# Designing a nanobody against an Acidobacteriota DUF192 protein

The target was a DUF192 domain-containing protein from Acidobacteriota.

Target sequence: MGFLRYLGGHHAQPQAKLRVRIANVTRQSVLADNVEVADHGAARSKGLLGRDGLDQGEGLWIVPCEAVHTIGMRFPIDLVYIDRNKVVKKVRSSVRPWRLSGCLTAHSVIELASGAVLAAKTHRGDALEFSPVDGV

Starting nanobody, numbered sequentially rather than by an antibody scheme: QVQLVESGGGLVQAGGSLRLSCAASGSGSLLFLAGWYRQAPGKQREVVATSDDGGNKDYADSVKGRFTISRDNDKNTVDLQMNNLKPEDTADYYCRAIFLDLDLNIPDYWGQGTQVTVSS

The predicted pose of the binder on its target:
């Protein structure tokens, strides 16, 4: 109840595109360095629909979110499910369009360019750290 | 629209077994994710067991090895087999299910709960 209102309901202004860098502290790797944040209604619902792909380092962090589908997408993606403490609960590599995926023990999901999970050696149980890439 | 109905709760002696069942009703919806949760008096609701889209199962540490979640997509049912029950397992048990509906939404449903009491 209050988490969505806290993130998206604290007077929803049109947001500048907030971007984060996500490090895998456990593996001492960078999972992605240009991840958009989707923390309000329209951004969360749209996801990656309409895009032709993701460049290396790009992604979308959807919060809160426990489940996604890739119906209507045009490219595969990697998925990383994390809990409130940003501990990885589940990973999926190279999820093709027309698939369903979810994790009921997660709080949010990170959608990434295909190959990101493997390159960053990210597994269940890893701890992630987010940092803003904007100057604010 | 989907309605979840739990059954199989009741009173059982410690060491005994119960099987909880959760039946979903509704046309055109695909059962996607399912889980069993519980809430003991004075405590917060906690996850007991989950079954994901790939058939992966996850269990709370306190029930691992004793409880088994299973589902039957043909019957739209999600069951929780509870063996070697302990008084600490006494709680209201809730079924949760997430579906893909005909409009490609992912609605989330909860059952009304079934009471499990384990006596010593």
């Amino acid at each position: 109840m209050g988490f969505l209102r806290y993130l998206g309901g604290h007077h929803a202004q049109p947001q500048a595109k907030l971007r984060v860098r996500i490090a895998n502290v456990t593996r001492q790797s960078v999972l992605a360095d240009n991840v958009e944040v989707a923390d309000h209604g329209a951004a969360r619902s749209k996801g990656l629909l309409g895009r032709d792909g993701l460049d290396q380092g790009e992604g979308l962090w959807i919060v809160p979110c426990e489940a996604v589908h890739t119906i209507g997408m045009r490219f595969p993606i990697d998925l990383v499910y994390i809990d409130r403490n940003k501990v990885v609960k589940k990973v999926r590599s190279s999820v093709r369009p027309w698939r369903l995926s979810g994790c009921l023990t997660a709080h949010s999901v990170i959608e990434l360019a295909s190959g990101a999970v493997l390159a960053a050696k990210t597994h269940r149980g890893d701890a992630l750290e987010f940092s803003p890439v904007d100057g604010v | 629209q989907v309605q979840l109905v739990e059954s199989g709760g009741g009173l059982v002696q410690a060491g005994g077994s119960l099987r909880l069942s959760c039946a979903a009703s509704g046309s055109g919806s695909l059962l996607f994710l399912a889980g069993w949760y519980r809430q003991a008096p004075g405590k917060q609701r906690e996850v007991v067991a989950t079954s994901d889209d790939g058939g992966n199962k996850d269990y709370a540490d306190s029930v691992k090895g004793r409880f088994t979640i299973s589902r039957d997509n043909d019957k739209n049912t999600v069951d929780l087999q509870m063996n070697n029950l302990k008084p600490e397992d006494t709680a209201d048990y809730y079924c949760r299910a997430i579906f893909l509906d005909l409009d490609l939404n992912i609605p989330d449903y909860w059952g009304q709960g079934t009471q499990v009491t384990v006596s010593s």

All structures and binding effects described here were predicted by computation, not measured.

## Trial 1: Gly35Ser and Leu104Ala

In the starting nanobody, the first baseline, Gly35 of CDR1 grazed target Leu104, while the binder's own Leu104, in CDR3, rested against target Ile71. With Gly35Ser and Leu104Ala, predicted binding deteriorated sharply. The variant could not be placed reliably on the target. Serine may have crowded a tight spot, or alanine may have given up useful hydrophobic contact.

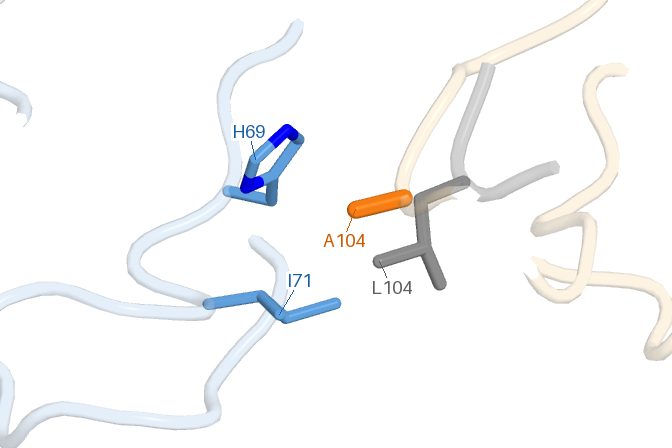
Leu104Ala near target His69 and Ile71, with the old side chain gray, the new one orange and target residues blue. These views use one predicted model apiece and draw its polar contacts as dashes; the text counts only contacts that most of the models share.

## Trial 2: Ile98Trp

Ile98 of CDR3 made only marginal contact with target Leu104. Per the model, Ile98Trp probably lowered affinity. Tryptophan pressed against that leucine and binder Leu100 reached target Ile71, but binder Phe32 lost target Ala67. The bulky ring may have displaced its neighbors.

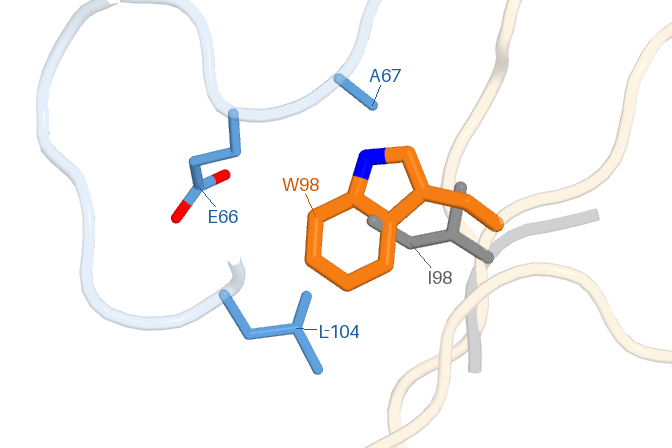
Ile98Trp with target Glu66, Ala67 and Leu104.

## Trial 3: Ile98Val

The same isoleucine, at the edge of target Leu104, was shortened to valine. The Ile98Val complex was predicted to bind more tightly, and this variant became the baseline. Valine also only brushed the leucine, so contacts did not explain the gain. Together with the tryptophan result, it suggested that space here was limited.

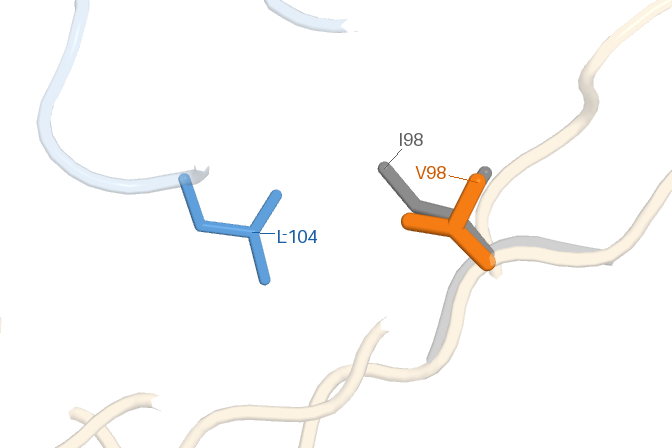
Ile98Val beside target Leu104.

## Trial 4: Asp53Glu and Gly54Leu

In CDR2, Asp53 formed salt bridges with target Lys90 and Arg92, lay against target Ser101 and hydrogen-bonded to the backbone of target Gly102. Gly54 had no lasting contact. The Asp53Glu/Gly54Leu variant showed better predicted binding and became the baseline.

Glu53 kept all of aspartate's interactions, adding contact with target Leu100 and a hydrogen bond to target Ser101. Leu54 settled against target Arg92. Glutamate's extra methylene plausibly extended its reach without sacrificing charge, while leucine could cover arginine's aliphatic stem. Either or both could have supplied the gain.

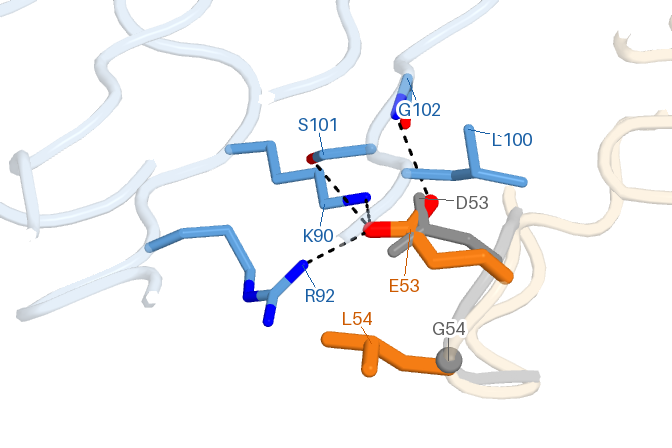
Asp53Glu and Gly54Leu with target Lys90, Arg92 and Leu100 to Gly102, the old binder overlaid on the new pose.

## Trial 5: Leu54Gln

Binder Leu54, which leaned on target Arg92, was replaced by polar glutamine. Leu54Gln left the modelled interaction essentially undisturbed and was not kept. Glutamine made the same contact, suggesting that this position did not require a hydrophobic side chain.

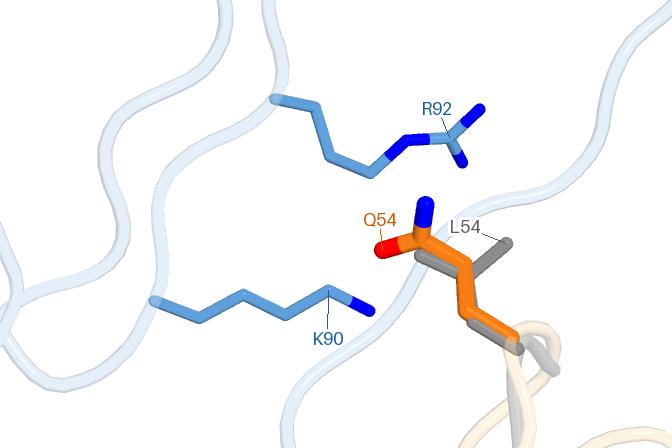
Leu54Gln near target Lys90 and Arg92.

## Trial 6: Leu33Ile

Leu33 of CDR1 sat against target Gly102 and Leu104. The Leu33Ile variant's predicted affinity stayed about level with the baseline, so leucine remained. Isoleucine preserved both contacts, and binder Leu100 gained one with target Ile71. This nonpolar patch apparently accepted either isomer.

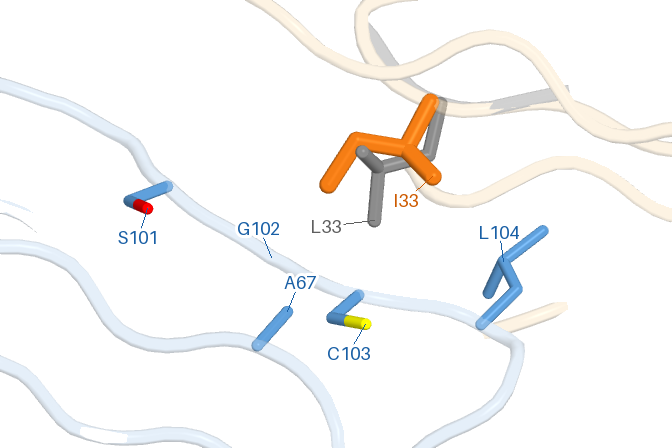
Leu33Ile with target Ala67 and Ser101 to Leu104.

## Trial 7: Glu53Tyr and Leu54Lys

Binder Glu53 paired with target Lys90 and Arg92 and hydrogen-bonded to target Ser101 and Gly102, while Leu54 flanked the arginine. With Glu53Tyr and Leu54Lys, predicted binding fell far below the baseline. No dependable pose emerged. Removing an acid and adding a base beside two positive target residues probably spoiled the charge match.

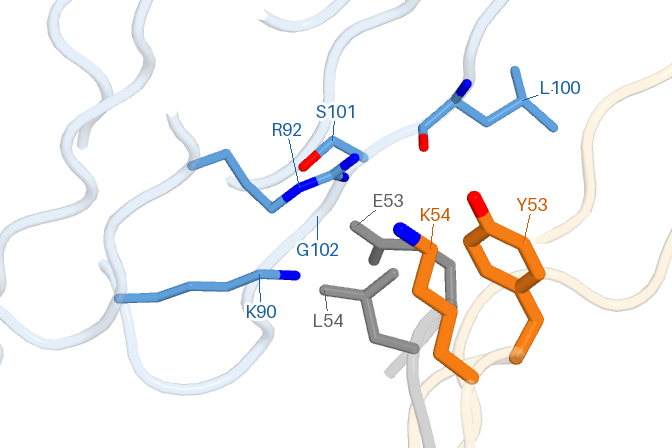
Glu53Tyr and Leu54Lys with target Lys90, Arg92 and Leu100 to Gly102, the variant overlaid on the earlier design's pose.

## Trial 8: Leu54Val and Asn105His

Binder Leu54 contacted target Arg92, whereas Asn105 of CDR3 had no consistent partner. Per the model, Leu54Val with Asn105His probably did little to affinity, and neither was kept. Valine only skimmed target Lys90 and Arg92, and histidine found no partner. Close contact at position 54 therefore seemed dispensable.

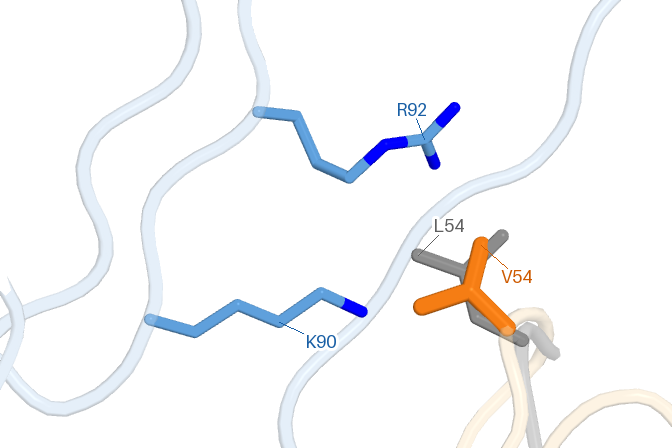
Leu54Val near target Lys90 and Arg92.

## Trial 9: Asp108Glu

Asp108 of CDR3 had no regular contact with the target. The Asp108Glu complex was predicted to bind about as tightly as the baseline, which stood. The longer acid came near target Glu66, a like charge, but any repulsion was apparently too weak to matter.

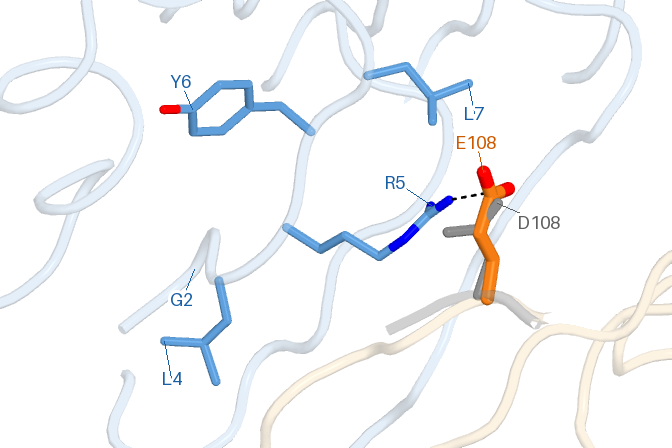
Asp108Glu with target Gly2 and Leu4 to Leu7.

## Trial 10: Glu53Tyr and Pro107Met

Binder Glu53 held the salt bridges to target Lys90 and Arg92 and the neighboring hydrogen bonds, while Pro107 of CDR3 had no persistent contact. The Glu53Tyr/Pro107Met variant showed much poorer predicted binding. The pose shifted, tyrosine retained only target Leu100, binder Leu54 left target Arg92, and methionine engaged nothing. Both Tyr53 variants had fared badly, implicating the lost carboxylate, although each carried a second mutation.

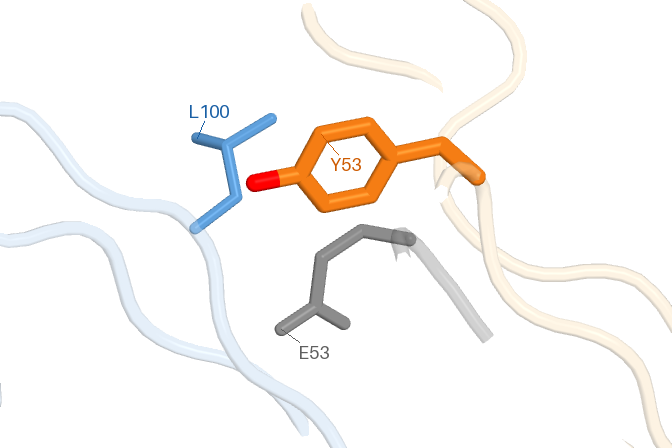
Glu53Tyr with target Leu100, the old binder overlaid on the new pose.

## Trial 11: Phe99Thr and Pro107Asn

Neither Phe99 nor Pro107, both in CDR3, engaged the target consistently. Phe99Thr and Pro107Asn together reinforced the modelled interaction, and the variant became the baseline. The new residues also lacked stable contacts, but binder Arg96 now met target Leu104. The loop may have settled differently, though the contacts could not establish this or separate the two mutations.

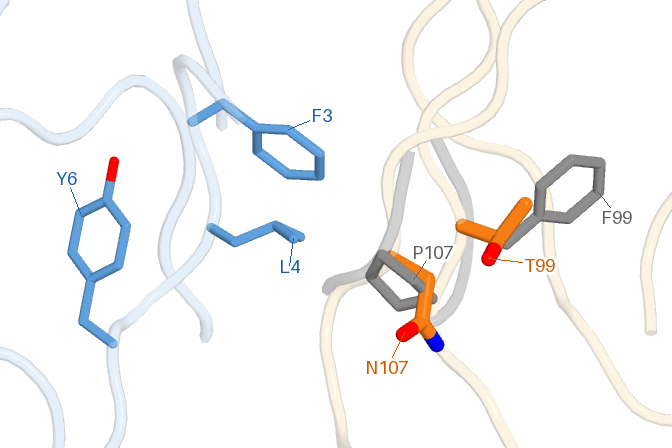
Phe99Thr and Pro107Asn with target Phe3, Leu4 and Tyr6.

## Trial 12: Phe32Ser and Asp108Ser

Phe32 of CDR1 covered target Ala67 and Leu100, and binder Asp108 now touched target Leu4. The Phe32Ser/Asp108Ser variant's predicted affinity stayed near the baseline, and it was set aside.

Ser32 scarcely reached target Leu100, and Ser108 lost contact. Binder Glu53 and Arg96 also lost target Leu100 and Leu104, respectively. However, binder Val98 gained target Leu104, binder Leu100 gained target His69, and binder Ile106 gained target Leu100. This repacking by CDR3 may have compensated for the missing ring.

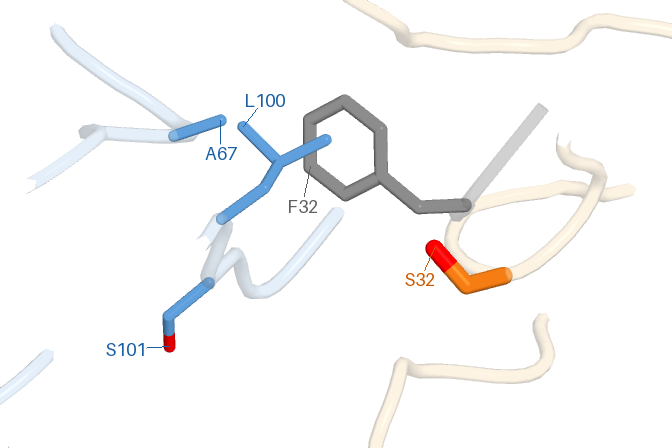
Phe32Ser with target Ala67, Leu100 and Ser101.

## Trial 13: Leu54Tyr and Arg96Leu

Binder Leu54 lay along target Arg92, while Arg96 of CDR3 formed a salt bridge with target Glu66 and touched target Leu104. With Leu54Tyr and Arg96Leu, predicted binding deteriorated. Tyr54 kept the arginine contact, Leu96 kept the leucine contact, and binder Ile106 gained target Leu4 and Tyr6, but the salt bridge was gone. Since position 54 had tolerated glutamine and valine, the lost charge pair was the likelier cause.

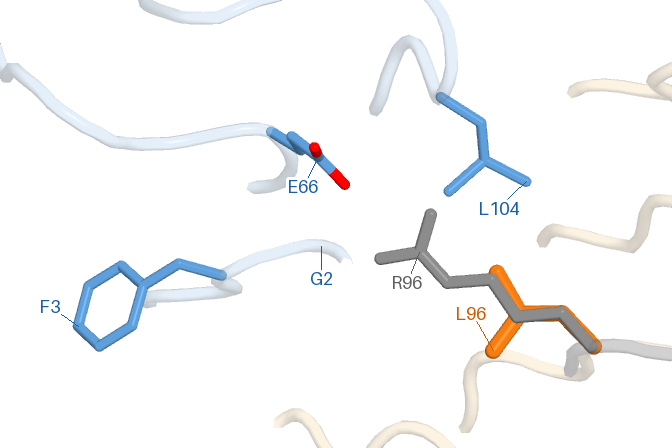
Arg96Leu with target Gly2, Phe3, Glu66 and Leu104.

## Trial 14: Asp52Thr

Asp52 of CDR2 formed a salt bridge with target Lys90. Per the model, Asp52Thr probably lowered affinity greatly. Threonine made only glancing contact with target Lys90 and Gly102. This single mutation gave the clearest evidence for a charge requirement: a neutral hydroxyl apparently could not replace the carboxylate, even with Glu53 next door.

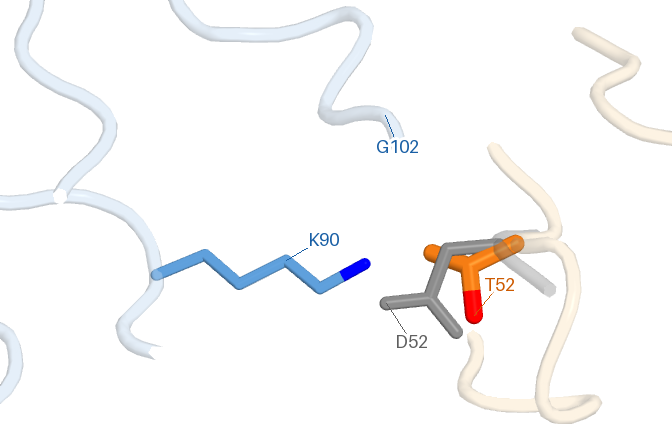
Asp52Thr with target Lys90 and Gly102.

## Trial 15: Leu104Tyr and Asp108Asn

Binder Leu104 rested on target Ile71 and made a backbone hydrogen bond to target His69, while Asp108 touched target Leu4. The Leu104Tyr/Asp108Asn complex was predicted to bind about as tightly as the baseline and was not adopted. Tyrosine preserved both interactions, probably because its ring offered nonpolar surface and the hydrogen bond needed no particular side chain. Asn108 lost contact, and binder Arg96 slipped off target Leu104.

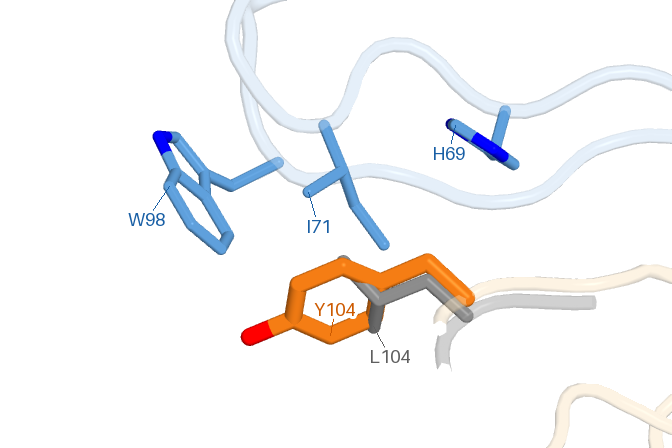
Leu104Tyr with target His69, Ile71 and Trp98.

## Trial 16: Asp52Lys and Leu100Gln

Binder Asp52 paired with target Lys90, and Leu100 of CDR3 met the target's Leu100. The Asp52Lys/Leu100Gln variant showed far poorer predicted binding. Its position on the target could not be modelled with confidence. Setting lysine against lysine was a likely cause, consistent with the threonine result, although making a hydrophobic contact polar may have contributed.

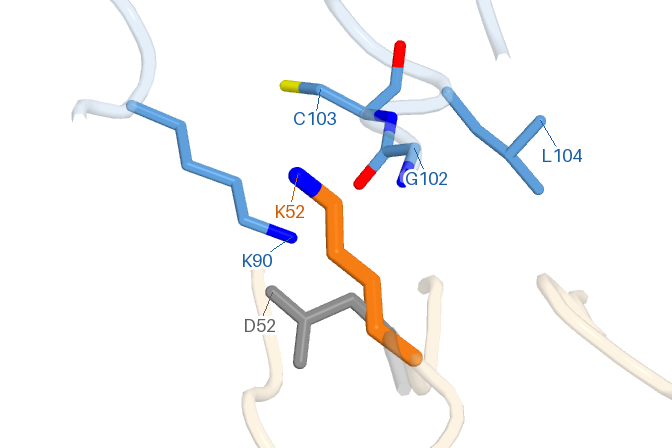
Asp52Lys with target Lys90 and Gly102 to Leu104, the variant overlaid on the earlier design's pose.

## Trial 17: Thr50Pro and Asp108Gly

Thr50 of CDR2 touched target Leu104, and binder Asp108 touched target Leu4. Thr50Pro and Asp108Gly left the modelled interaction largely undisturbed and were not kept. Proline maintained the leucine contact, suggesting that threonine's hydroxyl was unnecessary, while glycine made none. Binder Leu100 gained target His69, and binder Arg96 lost target Leu104.

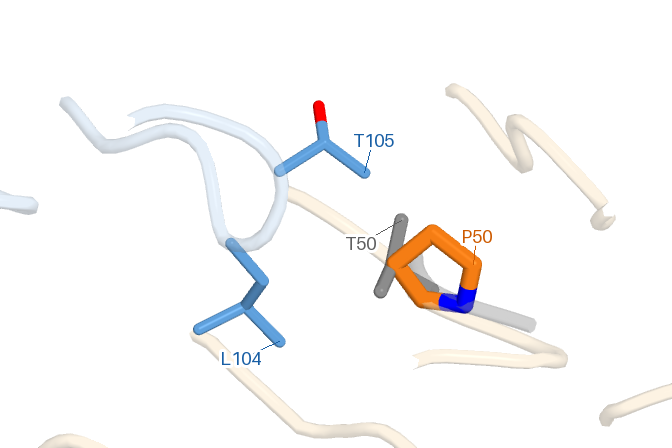
Thr50Pro with target Leu104 and Thr105.

## What the predictions favored

The best design came from trial 11 and carried Asp53Glu, Gly54Leu, Ile98Val, Phe99Thr and Pro107Asn. Its interface was modelled confidently, and its predicted binding was far better than the starting nanobody's.

Final sequence: QVQLVESGGGLVQAGGSLRLSCAASGSGSLLFLAGWYRQAPGKQREVVATSDELGNKDYADSVKGRFTISRDNDKNTVDLQMNNLKPEDTADYYCRAVTLDLDLNINDYWGQGTQVTVSS

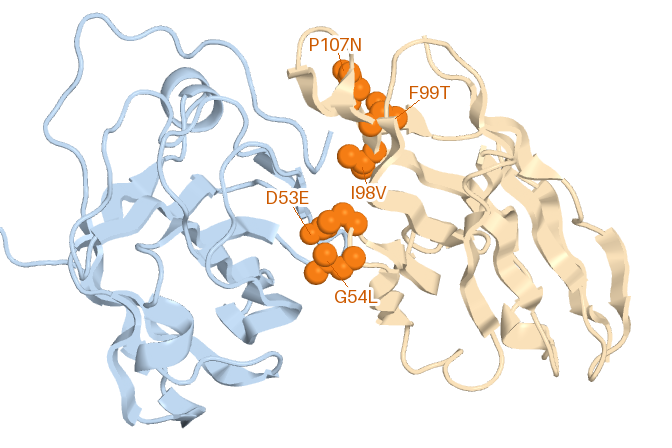
The final complex, with the target pale blue, the binder pale orange and side chains that differ from the start as orange spheres.

Above all, the predictions favored acids facing target Lys90 and Arg92: aspartate at binder position 52 and glutamate at 53, which also hydrogen-bonded to target Ser101 and Gly102. They also appeared to favor binder Arg96 opposite target Glu66. Binder Asp58 paired with target Arg124 but was never varied.

Nonpolar contacts were more forgiving. Leucine or isoleucine at binder position 33 and threonine or proline at 50 suited target Leu104, and leucine or tyrosine at binder position 104 suited target Ile71. Binder Leu100 met target Leu100, and binder Ile106 lay against target Phe3 and Ala67 to His69, though neither was tested alone. Compact valine was preferred at binder position 98, and Thr99 with Asn107 helped as a pair. Position 54 accepted several neutral residues, and 108 varied freely.

The predictions argued against neutralizing or reversing the CDR2 acids, removing the charge at 96, placing a bulky ring at 98, or combining serine at 35 with alanine at 104.